User: The target is a metallophosphatase from Thermotogales.

Target sequence: MTFVIGDVHGCSDCLRKLLGKLPLTRDSRLIFLGDYVDRGPDSKGVIETLIELSKSYDCIFLRGNHEQMMLDYLLKGENLELWMMNGAGATLRSYGGVNEISKQHVDFLESTLIYHVQGNDLFVHAGIRPNVPLEKQDQFDMLWIRYEFIYSEDPLPNFRIFFGHTPFHDVMISKNKVGLDTGCVYGNKLSAICLETMKIYQVSCGG

Starting binder: SRARRRLLIMLASGLLDLLFEGQQRGGADVADEIEAHAEAIVGEVDFDPDEFEPPPPDPELRRRWEAFVELIREVKRRRR

Predicted structure:
Amino acid sequence: MTFVIGDVHGCSDCLRKLLGKLPLTRDSRLIFLGDYVDRGPDSKGVIETLIELSKSYDCIFLRGNHEQMMLDYLLKGENLELWMMNGAGATLRSYGGVNEISKQHVDFLESTLIYHVQGNDLFVHAGIRPNVPLEKQDQFDMLWIRYEFIYSEDPLPNFRIFFGHTPFHDVMISKNKVGLDTGCVYGNKLSAICLETMKIYQVSCGG
Amino acid sequence: SRARRRLLIMLASGLLDLLFEGQQRGGADVADEIEAHAEAIVGEVDFDPDEFEPPPPDPELRRRWEAFVELIREVKRRRR
Repeated sequence: MTFVIGDVHGCSDCLRKLLGKLPLTRDSRLIFLGDYVDRGPDSKGVIETLIELSKSYDCIFLRGNHEQMMLDYLLKGENLELWMMNGAGATLRSYGGVNEISKQHVDFLESTLIYHVQGNDLFVHAGIRPNVPLEKQDQFDMLWIRYEFIYSEDPLPNFRIFFGHTPFHDVMISKNKVGLDTGCVYGNKLSAICLETMKIYQVSCGG
Repeated sequence: SRARRRLLIMLASGLLDLLFEGQQRGGADVADEIEAHAEAIVGEVDFDPDEFEPPPPDPELRRRWEAFVELIREVKRRRR
């Protein structure tokens, strides 16, 4: 069975609690929709958990806009101010400074995918530009798009699209979209869905 | 331009998420941070908030979009 997990944003305790609720077997696949870092208290611990998890399970790690901002700074020296406005301070604190971010963690971030296709299901952090073929999609849109995608009627015919990035109070399920960002770092919930059954698994992230 | 719109999207992203946080934890808890983000956006990019994105039909997202538009208008008015 395949489980799809929404935005984590450094909520390592909530991530571990959610994983403990999933009925995982050695044949399970886990698809993470991105935004592992920033805002929350333990970005380093989230990345450590994901790396360790990948040793035991088939994991697909998508890239969020927050991983892209982090990579842009770490690898190119670009966009620090933008990244700081989006919660980079919490990430840097969790590591103890930029010089304490290991090569293993940078390699993990670099290895993340912009999108993944599995049958008629598309997995992408933010969404896609409606009415643009998948092979012509711009990476920026797949990391940053919000309302233009979310309320489009049929953005990519014959696909069901699993996405994060834009928080909802509960998992959003429509005809052709499943939104899994339920705002854990903002005190709401961390959510996963089983691809085969559409069963929702959640933990509270508030006190 | 395309580049200007992308800069606006990246700058506004944190504010849109803070507006969600305000709905979860109560507005007073994040009000100063929301205000500071709106000031930073208006300081970096001159734009018409009504032209940023069309109003979403979804009620939850629409409330958040309306809060964003109203806040940007208020900050721009104060700067004139």

Expert: Every structure and effect described here is predicted, and none is measured.

User: The binder's Glu21, in helix 1, rests against the target's Tyr186. Could E21Y tighten the predicted hold?

Expert: No, the modelled hold is far looser. Tyr21 reaches the target's Pro167, Phe168, His169 and Asn188, but the binder's Phe20 loses Gly183 and Tyr186. The new ring probably crowds its neighbour.

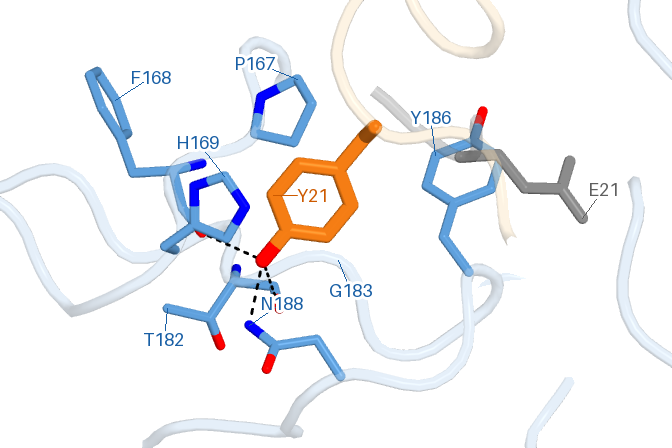
E21Y beside target Pro167, Phe168, His169, Tyr186 and Asn188, with the old side chain gray, the new one orange and target residues blue. The close-ups each come from a single predicted structure, whose polar contacts are dashed; some don't hold up in repeat predictions, and the text doesn't count them.

User: Glu60, in binder helix 3, touches target Phe168 and hydrogen-bonds to His169. Might the E60I variant be expected to bind more poorly?

Expert: Yes, poorer binding is expected. Ile60 makes no lasting target contact, and its hydrocarbon side chain cannot replace the carboxylate as a hydrogen-bond partner.

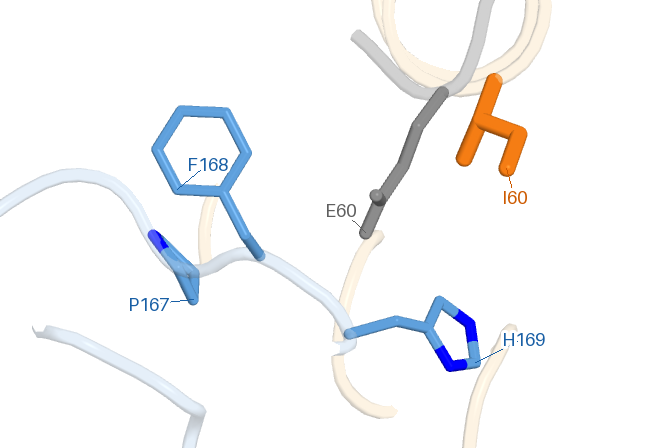
E60I with target Pro167, Phe168 and His169.

User: The binder's Met10, in helix 1, sits against target Leu82, Phe140 and Trp144. Is M10F a predicted upgrade?

Expert: No, a downgrade. Phe10 keeps those partners and adds the target's Met69, so lost contacts are not the explanation. Flexible methionine may fit this hydrophobic patch better than a rigid ring.

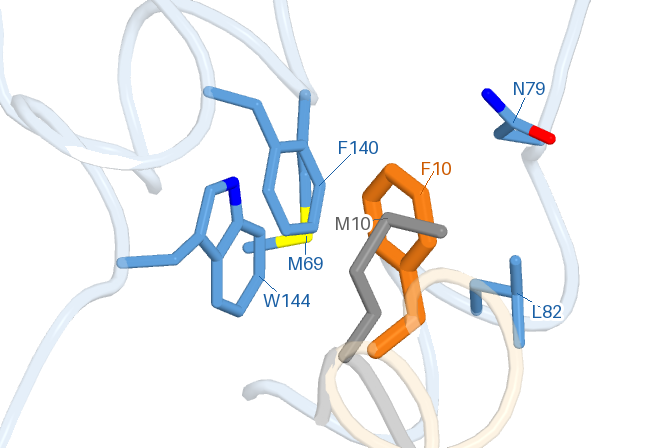
M10F among target Met69, Leu82, Phe140 and Trp144.

User: Phe20, in binder helix 1, lies against target Pro167, Phe168, His169, Gly183 and Tyr186. Does F20H weaken or strengthen the modelled association?

Expert: It weakens it greatly. His20 retains only Pro167 and Tyr186, and the binder's Gln24 and Glu60 each lose a hydrogen bond to His169. The smaller, polar ring seems to underfill the site.

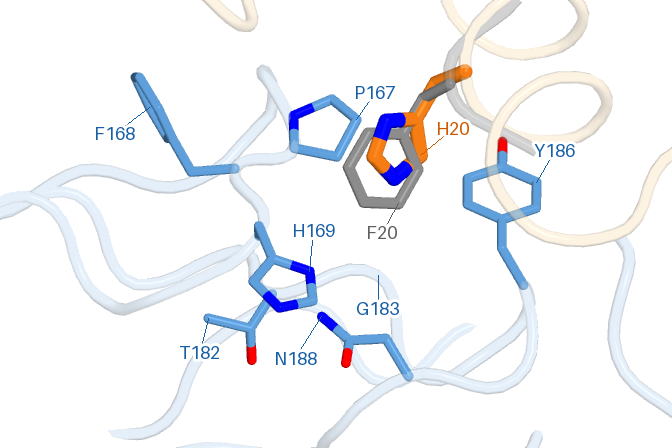
F20H with target Pro167, Phe168, His169, Gly183 and Tyr186.

User: Pro57, in the binder's loop, touches target Tyr151. Could P57L give a tighter hold?

Expert: No, the predicted hold stays similar, and the starting design remains the incumbent. Leu57 also meets Tyr151, so either nonpolar side chain appears to serve.

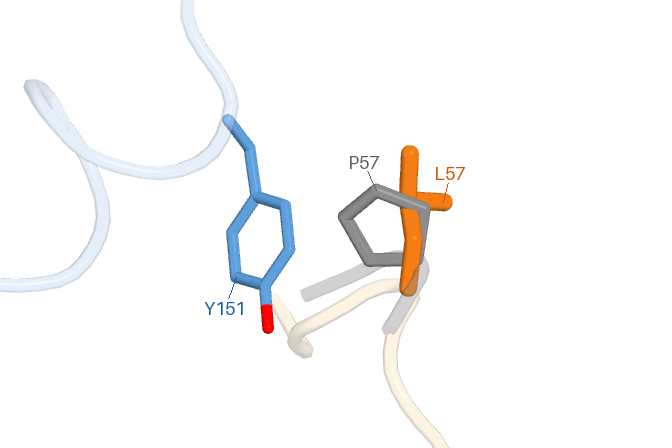
P57L beside target Tyr151.

User: M10F/P56A again replaces the methionine at target Leu82, Phe140 and Trp144, along with a binder loop proline lying on Tyr147 and Tyr151. Should poorer binding be expected?

Expert: Yes, much poorer binding is predicted. Phe10 sits as before, while Ala56 keeps only Tyr151. The binder's Glu53 also leaves Tyr147, and its Arg5 loses a salt bridge to Glu148. The drop exceeds that of M10F alone, suggesting that Pro56 helps seat the loop.

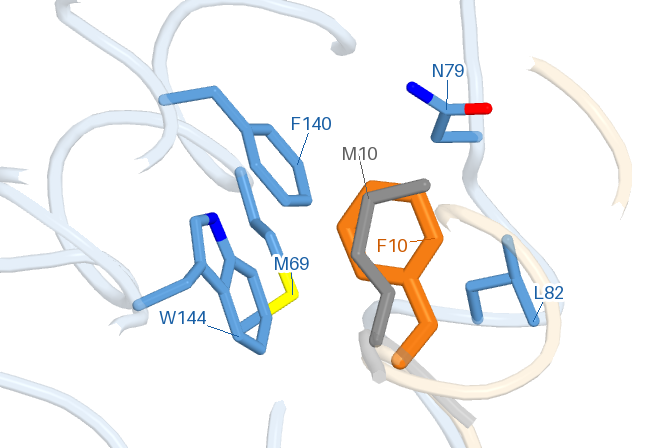
M10F, from M10F/P56A, with target Met69, Leu82, Phe140 and Trp144.

User: Gln24, in binder helix 1, hydrogen-bonds to target His169 and touches Asn188. Is Q24I an upgrade?

Expert: Yes, a predicted upgrade, and it becomes the incumbent. Ile24 gives up the hydrogen bond but nestles against His169, Gly187 and Asn188. Nonpolar packing may be worth more here than a bond that water can also supply.

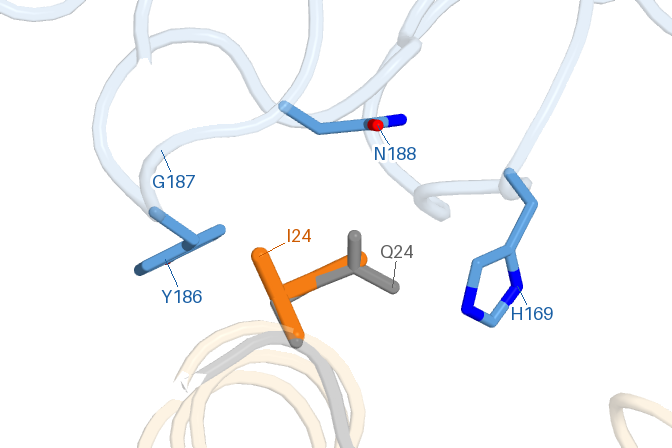
Q24I with target His169, Gly187 and Asn188.

User: The incumbent's loop residue Pro55 has no stable target contact, while Leu61 in helix 3 meets target Tyr147, Ile150, Tyr151, Thr166 and Phe168. Does P55D/L61H weaken or strengthen the association?

Expert: It is predicted to weaken it. Asp55 makes no lasting contact either. His61 keeps Tyr147 and Phe168 and hydrogen-bonds to Tyr151 and the Pro167 backbone, but loses Ile150 and Thr166. This variant alone cannot separate the two mutations.

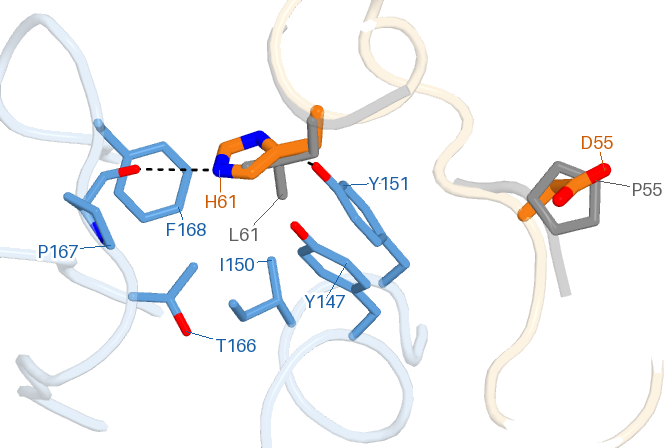
P55D/L61H with target Tyr147, Ile150, Tyr151, Thr166, Pro167 and Phe168.

User: L61H/R64Q replaces the same leucine plus the binder's Arg64, which hydrogen-bonds to the backbone of target Pro167. Could it tighten the hold?

Expert: Yes, the computed hold is tighter, making Q24I/L61H/R64Q the incumbent. His61 lies against Tyr147, Thr166 and Phe168 and hydrogen-bonds to Tyr151 and the Pro167 backbone, while Gln64 only grazes Tyr147. Histidine may take over the arginine's backbone bond, but the credit belongs to the pair.

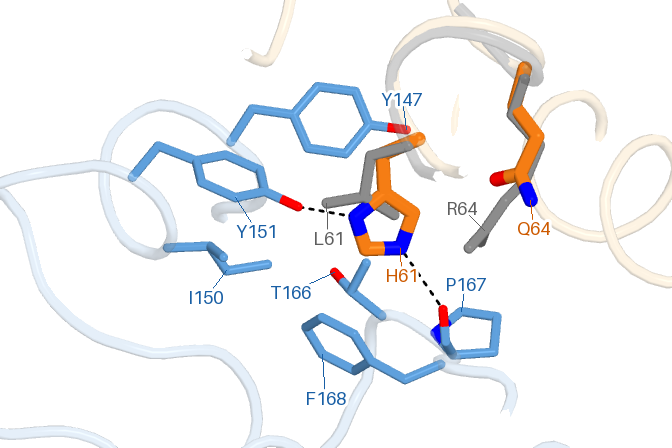
L61H/R64Q with target Tyr147, Tyr151, Thr166, Pro167 and Phe168.

User: The binder's Glu21 touches target Tyr186, and its His37, in helix 2, touches Met85. Might E21Y/H37F be expected to bind more poorly?

Expert: Yes, poorer binding is expected. Both new rings keep those partners, but the binder's Ile24 loses Gly187 and its Arg25 loses a hydrogen bond to the Val185 backbone. Tyr21 may again disturb its neighbours, though the effect of H37F is not isolated.

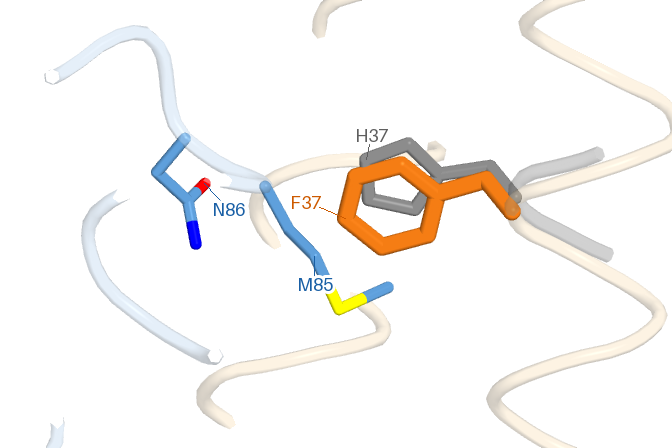
H37F, from E21Y/H37F, beside target Met85 and Asn86.

User: In binder helix 1, Arg5 forms a salt bridge with target Glu148, and Ser13 touches Trp144 and hydrogen-bonds to Arg146. Is R5E/S13P an upgrade?

Expert: No, a predicted downgrade. Glu5 loses the bridge, and Pro13 contacts Trp144 and Arg146 without hydrogen bonds. Charge reversal near an acid and proline within a helix are both plausible causes.

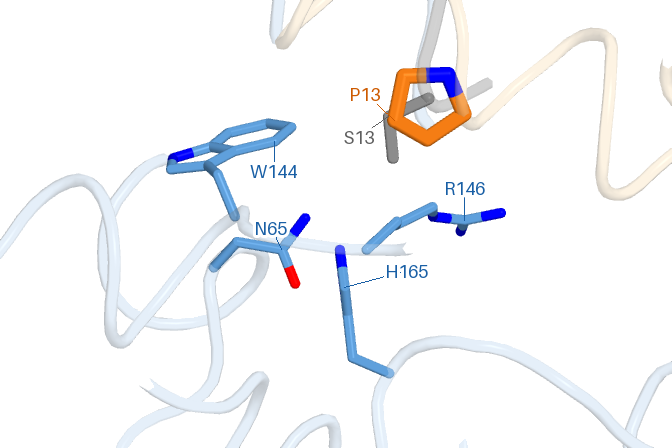
S13P, from R5E/S13P, with target Trp144 and Arg146.

User: The binder's Arg25, in helix 1, hydrogen-bonds to the backbone of target Val185 and Tyr186, while Trp65 in helix 3 rests on Tyr147. Does R25V/W65S weaken or strengthen the association?

Expert: It is predicted to weaken it severely. No reliable bound arrangement emerges, so new contacts cannot be described. Valine's side chain cannot make those bonds, and serine lacks tryptophan's bulk; either loss could matter.

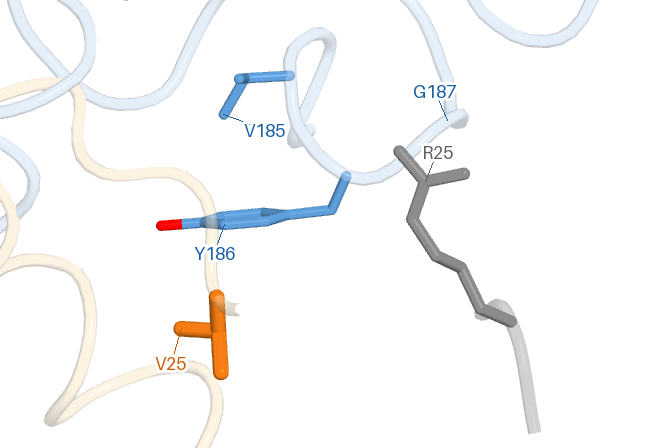
R25V, from R25V/W65S, laid onto the incumbent's pose beside target Val185, Tyr186 and Gly187.

User: The binder's Pro55 has no consistent target partner. Could P55D alone tighten the hold?

Expert: No, the predicted hold is looser. Asp55 has no partner either, so direct contacts do not explain it. Proline may usefully stiffen the loop, which could also account for the P55D/L61H result.

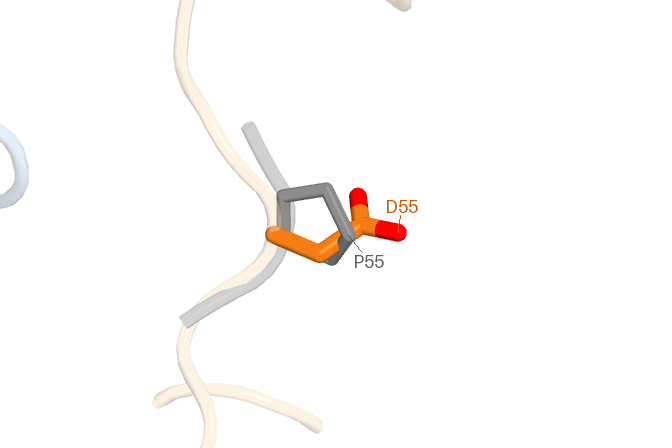
P55D, with no target residue close enough to be drawn.

User: The incumbent's Phe20 contacts target Pro167, Phe168, His169 and Tyr186. Might F20M be expected to bind more poorly?

Expert: Yes, poorer binding is expected. Met20 reaches only Pro167, and the binder's Ile24 slips off Gly187 and Asn188. With histidine also falling short, the site appears to favor a broad, nonpolar ring.

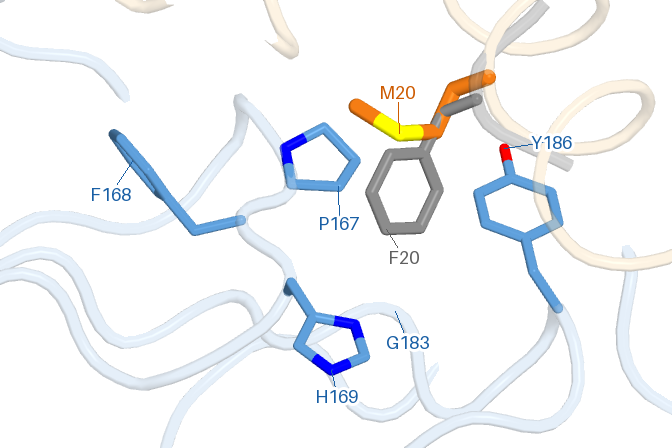
F20M with target Pro167, Phe168, His169 and Tyr186.

User: Gly14, in binder helix 1, just brushes target Arg39 and Asn86. The binder's loop residue Glu53 touches Tyr147, near the like-charged Glu148. Is G14E/E53K an upgrade?

Expert: No, a modelled downgrade. Glu14 touches Asn86 and forms a salt bridge with Arg39, but the binder's Asp17 loses packing against that arginine, and Lys53 finds no steady partner. The two acids may compete, or leaving Tyr147 may be the cost.

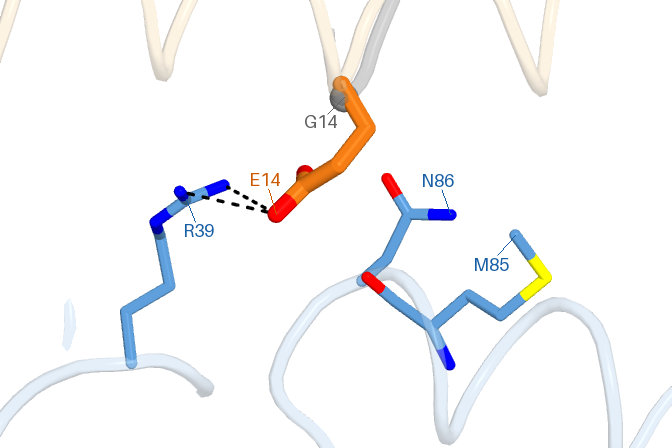
G14E, from G14E/E53K, with target Arg39, Met85 and Asn86.

User: Asp58, in the binder's loop, touches target Tyr151. Does D58Y weaken or strengthen the association?

Expert: The prediction is that it weakens it. Tyr58 still meets Tyr151, but the binder's Pro57 loses that contact, and its Pro56 and Trp65 lose Tyr147. The bulky ring probably displaces the loop.

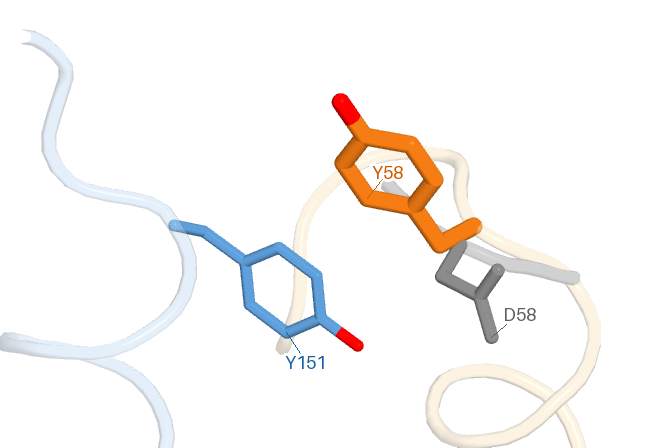
D58Y beside target Tyr151.

User: The binder's Glu21 still rests on target Tyr186. Could E21F give a tighter hold?

Expert: No, the computed hold is looser. Phe21 spreads across Pro167, His169, Gly183, Tyr186 and Asn188, while the binder's Phe20 loses Tyr186 and its Ile24 loses Gly187. Like tyrosine, it seems to intrude on its neighbours.

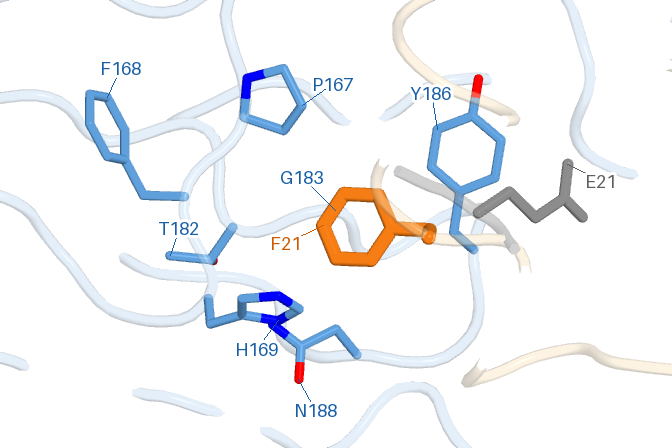
E21F with target Pro167, His169, Gly183, Tyr186 and Asn188.

User: Which design comes out best, and what does this target want?

Expert: Q24I/L61H/R64Q is best, with a confidently modelled interface and better predicted binding than the start.

Final binder: SRARRRLLIMLASGLLDLLFEGQIRGGADVADEIEAHAEAIVGEVDFDPDEFEPPPPDPEHRRQWEAFVELIREVKRRRR

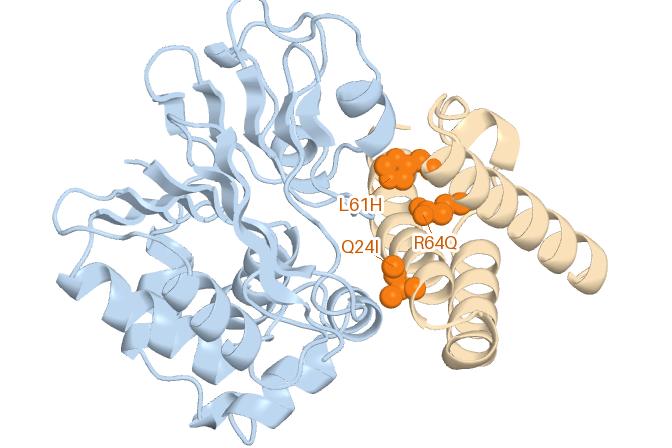
The final complex, with the target pale blue, the binder pale orange and side chains that differ from the start as orange spheres.

Along binder helix 1, the predictions favor flexible methionine at 10 against target Leu82, Phe140 and Trp144, phenylalanine at 20 against Pro167 through His169 and Tyr186, and isoleucine at 24 by Gly187 and Asn188. The modelled interface also pairs binder Arg5 with Glu148, Arg6 with Asp138, Ser13 with Arg146, Asp17 with Arg39 and Arg146, and Arg25 with the backbone of Val185 and Tyr186, though none of these is tested singly.

In helix 3, the predictions favor glutamate at 60 near target His169, and hydrogen-bonding histidine at 61 together with glutamine at 64. They favor keeping the loop prolines at 55 and 56, while 57 tolerates leucine. They argue against aromatic rings at 10, 21 and 58, and against histidine or methionine at 20. Added contacts often come at a neighbour's expense here, so the predictions favor side chains that fit while leaving the surrounding packing intact.